# Antibody Fv variants against an HTH deoR-type domain-containing protein

The target was an HTH deoR-type domain-containing protein from Eubacteriales.

Target sequence: MSPSERRSAILRLLCKRRHETATNLAEEFGVSERTIRADLVILSCYYPIQVLRGRYGGGASLPNWFHMESKTLSPKQEALLRKLRGTLDGDDLQVLNSILAQFALYWEYR

Starting Fv, with heavy chain (HC) and light chain (LC) each numbered sequentially: VH: QVQLQESGPGLVKPSETLSLTCTVSGFSVSRGYWHWVRQAPGKGLEWLGVIDSGGSTGYNTPFTSRLTISVDTSKNQFSLKLSSVTAADTAVYYCARGMGLIIVHWGQGTLVTVSS VL: EIVLTQSPDFQSVTPKEKVTITCRASQSVEIFLHWYQQKPDQSPKLLIKHASTLLSGIPSRFSGSGSGTDFTLTINSLEAEDAATYYCQQGYSIPLTFGQGTKLEIK

Predicted structure:
Amino acid sequence: MSPSERRSAILRLLCKRRHETATNLAEEFGVSERTIRADLVILSCYYPIQVLRGRYGGGASLPNWFHMESKTLSPKQEALLRKLRGTLDGDDLQVLNSILAQFALYWEYR
Amino acid sequence: QVQLQESGPGLVKPSETLSLTCTVSGFSVSRGYWHWVRQAPGKGLEWLGVIDSGGSTGYNTPFTSRLTISVDTSKNQFSLKLSSVTAADTAVYYCARGMGLIIVHWGQGTLVTVSS
Amino acid sequence: EIVLTQSPDFQSVTPKEKVTITCRASQSVEIFLHWYQQKPDQSPKLLIKHASTLLSGIPSRFSGSGSGTDFTLTINSLEAEDAATYYCQQGYSIPLTFGQGTKLEIK
Repeated sequence: MSPSERRSAILRLLCKRRHETATNLAEEFGVSERTIRADLVILSCYYPIQVLRGRYGGGASLPNWFHMESKTLSPKQEALLRKLRGTLDGDDLQVLNSILAQFALYWEYR
Repeated sequence: QVQLQESGPGLVKPSETLSLTCTVSGFSVSRGYWHWVRQAPGKGLEWLGVIDSGGSTGYNTPFTSRLTISVDTSKNQFSLKLSSVTAADTAVYYCARGMGLIIVHWGQGTLVTVSS
Repeated sequence: EIVLTQSPDFQSVTPKEKVTITCRASQSVEIFLHWYQQKPDQSPKLLIKHASTLLSGIPSRFSGSGSGTDFTLTINSLEAEDAATYYCQQGYSIPLTFGQGTKLEIK
């Protein structure tokens, strides 16, 4: 397993477990704790990983709001919702806009 | 080296509670992941549940209402209680240590028979 | 729940031959697929973790491959002591699940 593949696997584990120790990660991946800490520092540059120090070799945590893959609207679903915006007002429009903001991926206003 | 040993009654009456204890040596139960797995005679492996170092548990769906896994750090043990047993719960029960959700060290297993 | 389906269920094999066992997951488990060997009247033994990483002390004739949904365990020159039942296990999500097992016997 390459360092890049190992770092990707660590991130995916943190997305599910939310917290893990460097000791446990080192055993799981068959590398030193020093290597794991270096991996966690690298990952923390790109993801909201909190690197922890402590009694059991430290570790990392990932906030519950962060997800590697968000559920996203399909292009057809997004197009339908954008079309319907013109028929809504008030609270309903605000709710529809929040749906688009949360679940539409890769689309920007033109 | 890490060693795990199951202990408990080999015979349990239907509707009673199956209670097993795993004694761990060479590793602290306050750290790591601790699993229970069973195997009915002549059948495959069935994962029952896990408890982690923080005391959080995960149970297999059919067992969520009758299974309890707990840890006794003073004795370096973790335990299984399975309530309301039937003949379908007859199996060899293994305790195990996980590297997370990879099961790496297994106890020798103990046969529990559910019979009148 | 993620279902793991192994193939074949049973295989009788001549020593020195190559054996291939497959495991198919009902949804992607990424690389979090592990292989175990269980000899009669013994506890299971971890052979391969993360689809392809061989555990220390396991003979190099064992190898694993795959990612996502399709995984393979290969024994490149079967030895008599390899007669056992083999299980795949996903550690991707709780509940953990095992394949139904593949029993290998020596002809």

All complexes were modelled, and the binding outcomes drawn from them are predictions, not measurements.

## CDR contacts from target Arg12 to Glu20

The first mutant carried LC Phe32Asn in CDR-L1, where the phenyl ring had rested against target Leu13. In this binder, the mutation sharply reduced predicted binding, and the starting design remained the current lead. The mutant could not be placed reliably on the target. A small polar amide was probably a poor substitute for a ring covering a hydrophobic patch of helix.

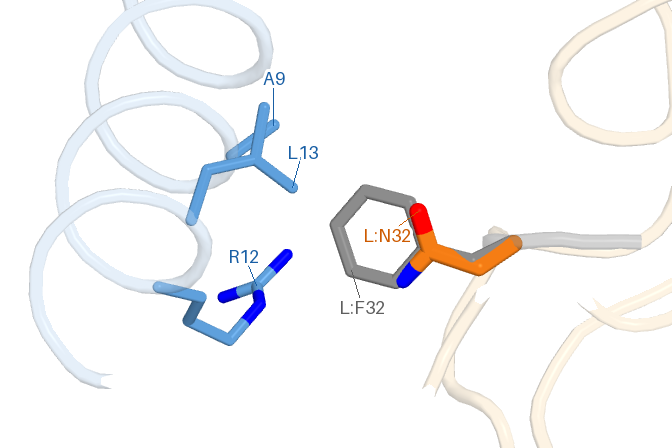
LC Phe32Asn laid onto the earlier design's pose, with the old side chain in gray, the new one in orange, and target Ala9, Arg12 and Leu13 in blue. The close-ups each come from a single predicted structure, whose polar contacts are dashed; the text goes by what most predictions agree on, which may be fewer bonds.

HC Tyr33Leu in CDR-H1 was combined with HC Leu101Glu in CDR-H3. The tyrosine had lain against target Glu20 and hydrogen-bonded to it, while the leucine had only grazed target Arg17. Predicted binding by this mutant trailed far behind that of the current lead. No dependable complex emerged. Leucine could not supply the tyrosine's hydrogen bond, and the new glutamate may have been repelled by nearby target acids, but the two effects were not separated.

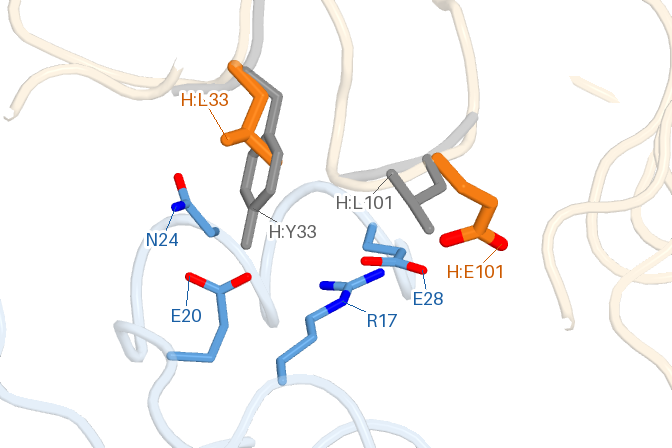
HC Tyr33Leu and Leu101Glu laid onto the earlier design's pose, with target Arg17, Glu20, Asn24 and Glu28.

LC Tyr92Asp replaced a CDR-L3 ring that had leaned on target Lys16. Its computed effect was to strengthen binding, and the mutant became the current lead. The aspartate formed salt bridges with target Arg12 and Lys16. These basic residues sat one helical turn apart, so a carboxylate able to reach both probably suited the site better than an aromatic ring.

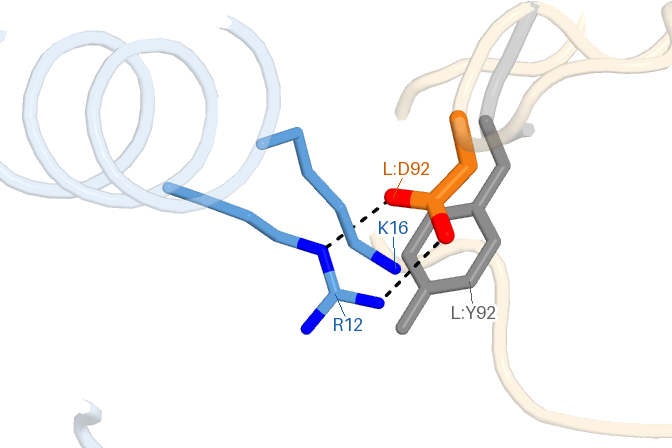
LC Tyr92Asp with target Arg12 and Lys16.

## The CDR3 loops and the target's charged helical surfaces

HC Ile102Leu altered a CDR-H3 side chain that had fitted against target Glu28. In this binder, the exchange was predicted to reduce binding greatly, and it was dropped. The model gave no trustworthy arrangement of the partners. Because the two residues share size and hydrophobicity, the result suggested a need for the β-branched shape of isoleucine.

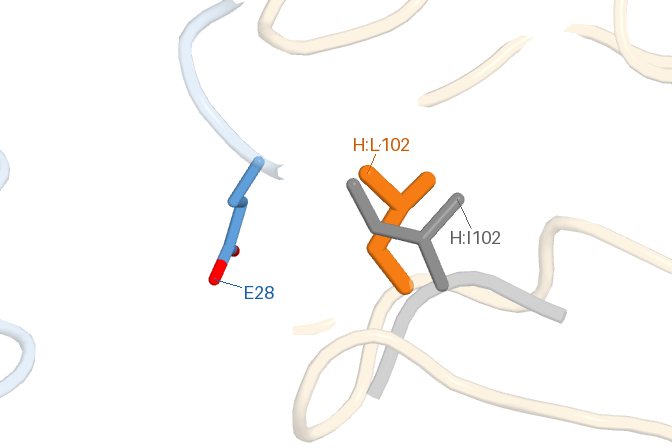
HC Ile102Leu with target Glu28.

LC Asp92Phe removed the carboxylate that bridged target Arg12 and Lys16. Modelled binding fell short of that of the current lead, so the aspartate stayed. Phenylalanine lay against target Lys16, as tyrosine had, and made no salt bridge. Both aromatic residues thus ranked below aspartate, supporting the inference that this position benefited from charge pairing.

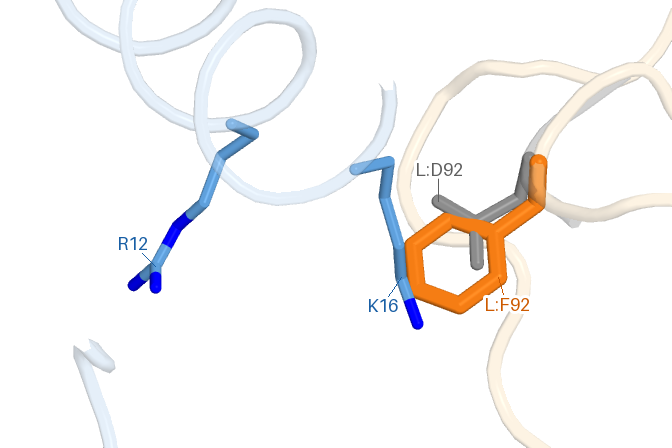
LC Asp92Phe with target Arg12 and Lys16.

HC Arg97Lys changed the CDR-H3 residue that formed a salt bridge with target Glu27. The predicted effect was to leave binding about as it was, and the current lead kept arginine. Lysine made the same salt bridge, so the guanidinium group apparently offered no special advantage.

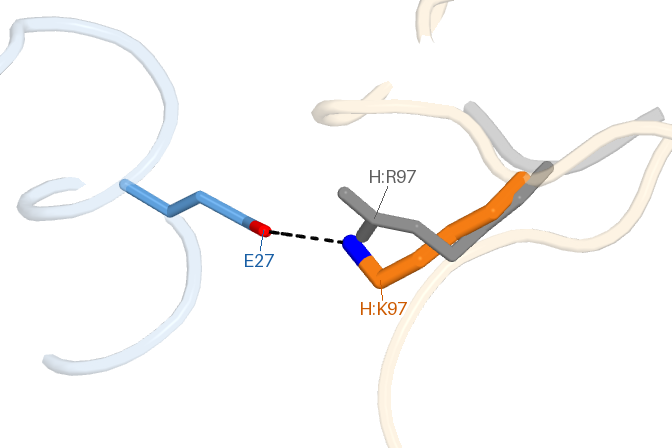
HC Arg97Lys with target Glu27.

The next mutant paired HC Ile102Asn, at the contact with target Glu28, with LC Ser93Asp, at a CDR-L3 hydrogen bond to target Lys16. In this binder, the pair lowered predicted binding, and neither mutation was kept. LC Asp93 formed a salt bridge with target Lys16, and LC Ile31 gained contact with target Ala9. However, HC Asn102 scarcely reached target Glu28, and HC Met99 lost its contact with that residue. Looser CDR-H3 packing may have outweighed the new ion pair, although neither mutation was tested alone.

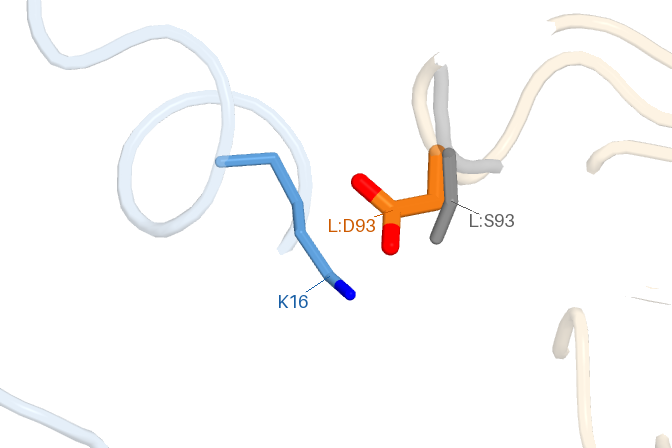
LC Ser93Asp with target Lys16.

## Loop and framework positions near target Glu28

HC Gly100Tyr added a large ring to CDR-H3 where glycine had made only glancing contact with target Arg17 and Glu28. Computed binding was far below that of the current lead, which was retained. No convincing binding mode was found. There may have been no room for the ring, or the loop may have needed a backbone conformation that favors glycine.

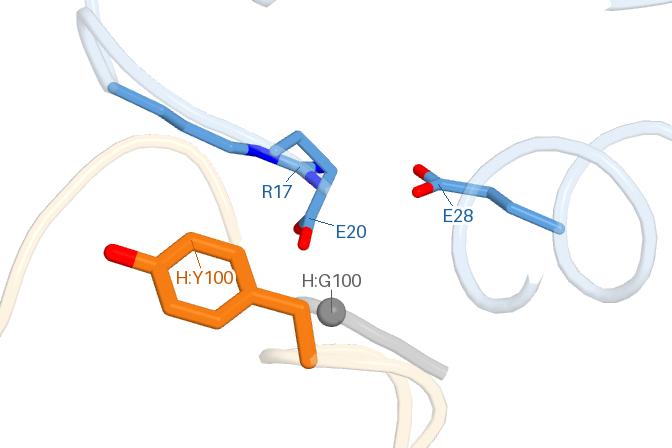
HC Gly100Tyr with target Arg17, Glu20 and Glu28.

LC Lys49His changed a framework residue that had donated a hydrogen bond to the backbone of target Glu28. Its modelled effect was to weaken binding severely, and lysine was kept. The mutant's position on the target was uncertain. Histidine, being shorter and mostly uncharged, probably could not replace the long reach of lysine to the backbone carbonyl.

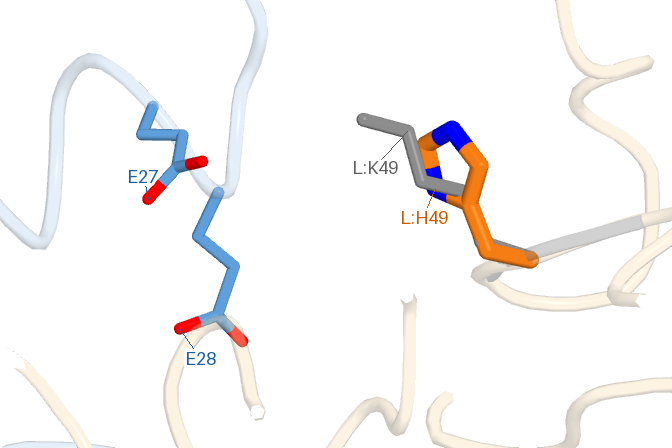
LC Lys49His laid onto the earlier design's pose, with target Glu27 and Glu28.

## CDR-L1 at target Arg12, with accompanying CDR3 sites

LC Glu30Ser shortened a CDR-L1 residue that had run alongside target Arg12 and formed a salt bridge with it. In this binder, the mutation boosted predicted binding, and it joined LC Asp92 in the current lead. Serine still touched target Arg12, without the salt bridge, and neighbouring LC Ile31 now met target Ala9. The smaller residue may have let the loop settle against the helix, while LC Asp92 still offered the arginine a countercharge.

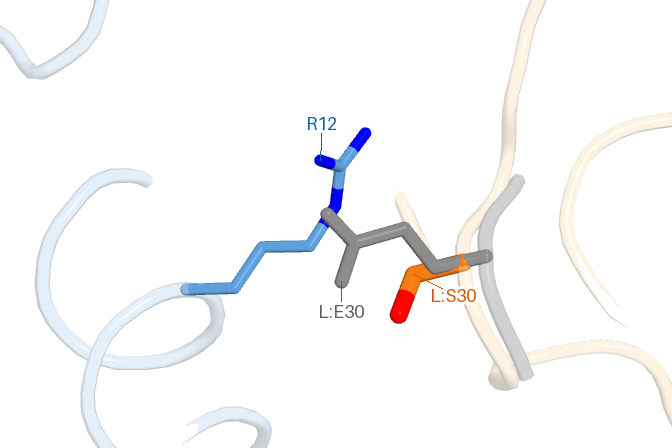
LC Glu30Ser with target Arg12.

HC Leu101Tyr was introduced together with LC Ser28Asp. The leucine had brushed target Arg17, and the serine, in CDR-L1, had made a backbone hydrogen bond to target Arg12. Predicted binding by this mutant surpassed that of the current lead, and both mutations were carried forward. HC Tyr101 lay against target Arg17, while LC Asp28 kept the backbone bond and added a salt bridge to target Arg12. Aromatic rings and carboxylates both suit arginine, so this comparison alone could not assign the gain.

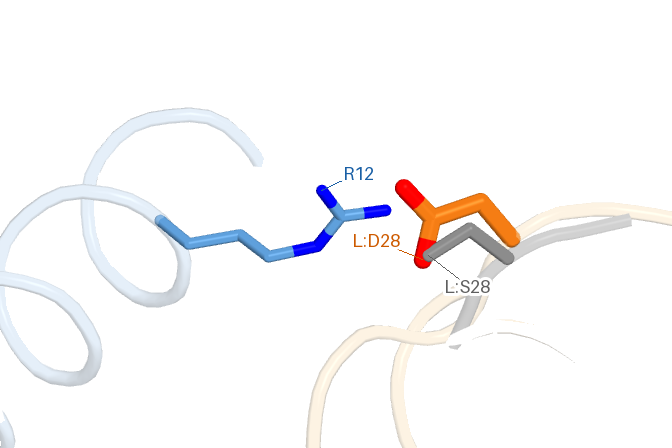
LC Ser28Asp with target Arg12.

HC Arg97Tyr and LC Asp28Glu together altered the salt-bridge partners of target Glu27 and Arg12, respectively. Their net effect was to leave computed binding essentially unchanged, and the current lead stood. HC Tyr97 rested against target Glu27 and hydrogen-bonded to it, whereas LC Glu28 retained only the backbone bond to target Arg12. Neither salt bridge appeared essential, although opposing effects of the two mutations could have cancelled.

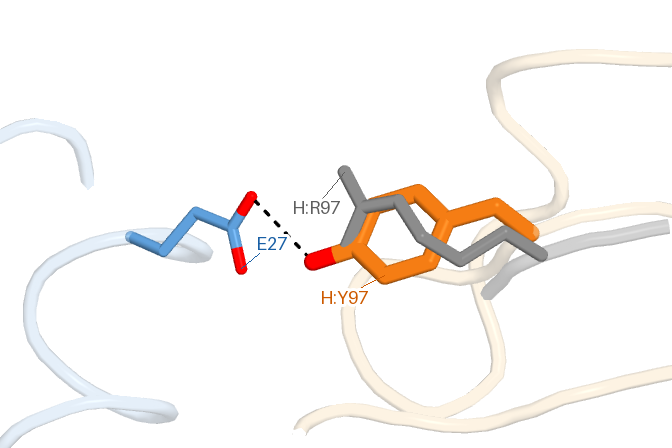
HC Arg97Tyr with target Glu27.

LC Val29Trp and LC Ser93Tyr enlarged a CDR-L1 residue in marginal contact with target Arg12 and the CDR-L3 residue hydrogen-bonded to target Lys16. In this binder, the combination reduced predicted binding and was set aside. LC Tyr93 kept the hydrogen bond and also lay along the lysine, but LC Trp29 found no lasting target contact. Nearby, LC Ile31 gained packing with target Met1, as did LC Asp92 with target Arg12, while LC Asp28 lost its backbone bond and salt bridge to that arginine. The bulky tryptophan may have displaced CDR-L1, though a cost from the tyrosine could not be excluded.

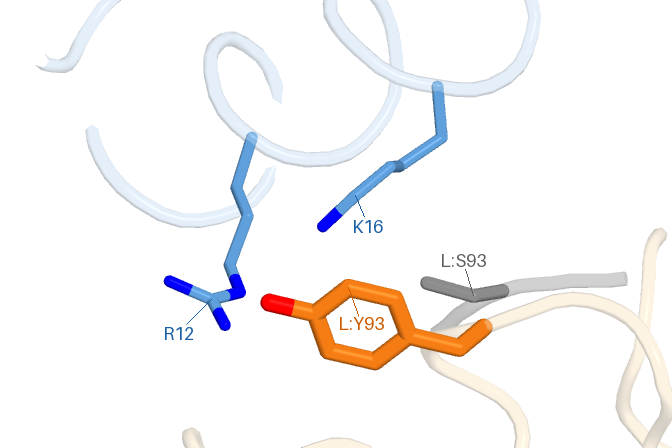
LC Ser93Tyr with target Arg12 and Lys16.

LC Phe32Arg replaced a ring that, in the current lead, covered target Ala9, Arg12 and Leu13. Modelled binding by the mutant lagged far behind that of the current lead, and phenylalanine stayed. No reliable complex was obtained. Like asparagine, arginine brought a polar group to a largely nonpolar patch, and its charge may also have repelled target Arg12.

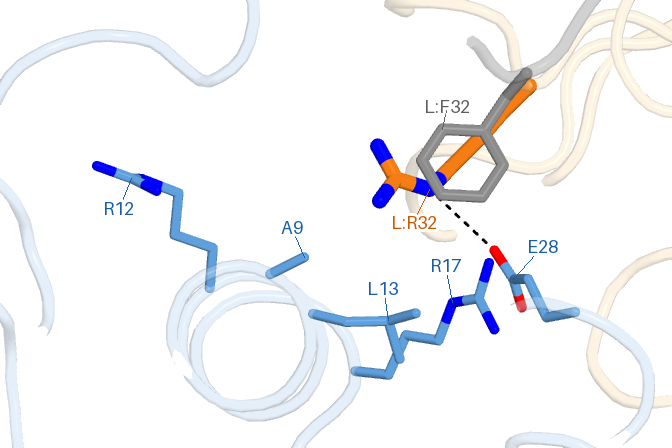
LC Phe32Arg with target Ala9, Arg12, Leu13, Arg17 and Glu28.

LC Asp28Trp replaced the residue that held target Arg12 through a backbone hydrogen bond and a salt bridge. Its predicted effect was to leave binding much the same, so aspartate was retained. Tryptophan preserved only the backbone bond, implying that this side chain mattered little. That pointed indirectly to HC Leu101Tyr as the likelier source of the earlier paired gain.

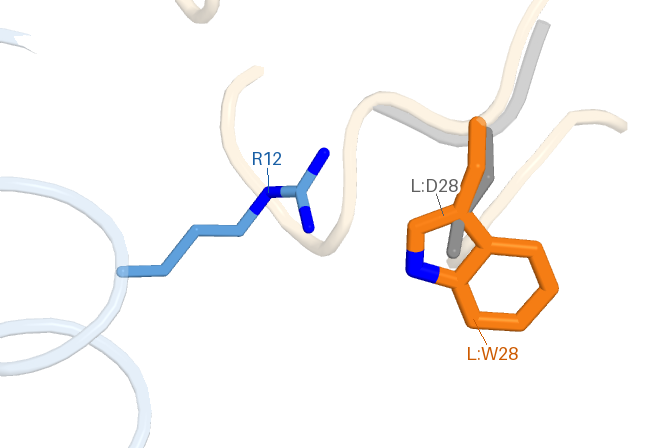
LC Asp28Trp with target Arg12.

## The whole interface

The best design of the series carried HC Leu101Tyr and LC Ser28Asp, Glu30Ser and Tyr92Asp. Its predicted binding was far better than that of the starting Fv, and its interface was modelled with confidence.

Final sequence: VH: QVQLQESGPGLVKPSETLSLTCTVSGFSVSRGYWHWVRQAPGKGLEWLGVIDSGGSTGYNTPFTSRLTISVDTSKNQFSLKLSSVTAADTAVYYCARGMGYIIVHWGQGTLVTVSS VL: EIVLTQSPDFQSVTPKEKVTITCRASQDVSIFLHWYQQKPDQSPKLLIKHASTLLSGIPSRFSGSGSGTDFTLTINSLEAEDAATYYCQQGDSIPLTFGQGTKLEIK

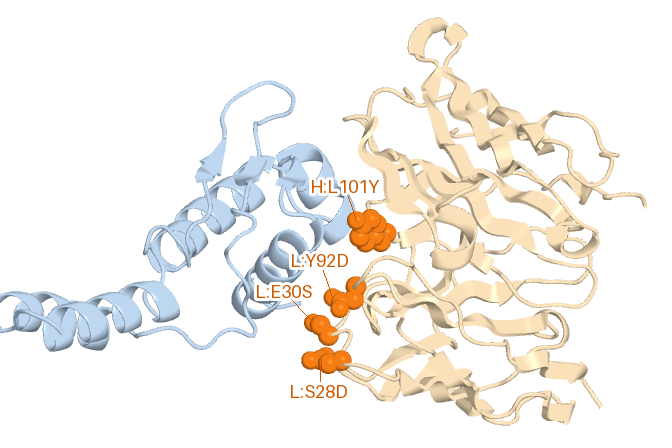
The whole final complex, with the target in pale blue, the binder in pale orange and the side chains that differ from the start as orange spheres.

Along the target helix bearing Ala9, Arg12, Leu13 and Lys16, the predictions favored a hydrophobic ring at LC 32, a carboxylate at LC 92 and a small serine over glutamate at LC 30. LC 28 accepted varied side chains while keeping its backbone hydrogen bond. On the weaker evidence of paired mutations, the predictions also favored tyrosine at HC 101 against target Arg17, tyrosine at HC 33 against target Glu20, and retention of LC Val29 and Ser93.

Around target Glu27 and Glu28, they favored isoleucine at HC 102, glycine at HC 100 and the framework lysine at LC 49. HC 97 tolerated arginine, lysine and, in a paired mutant, tyrosine, each of which engaged target Glu27. HC Met99 and LC His50 also contacted this region but were not varied.

The changes to avoid, according to the predictions, were polar or charged residues at LC 32, aromatic rings at LC 92, bulk at HC 100, histidine at LC 49 and even the conservative leucine at HC 102. Salt bridges were not uniformly valuable: the models rewarded the carboxylate that spanned target Arg12 and Lys16, whereas those at LC 28 and LC 30 were dispensable.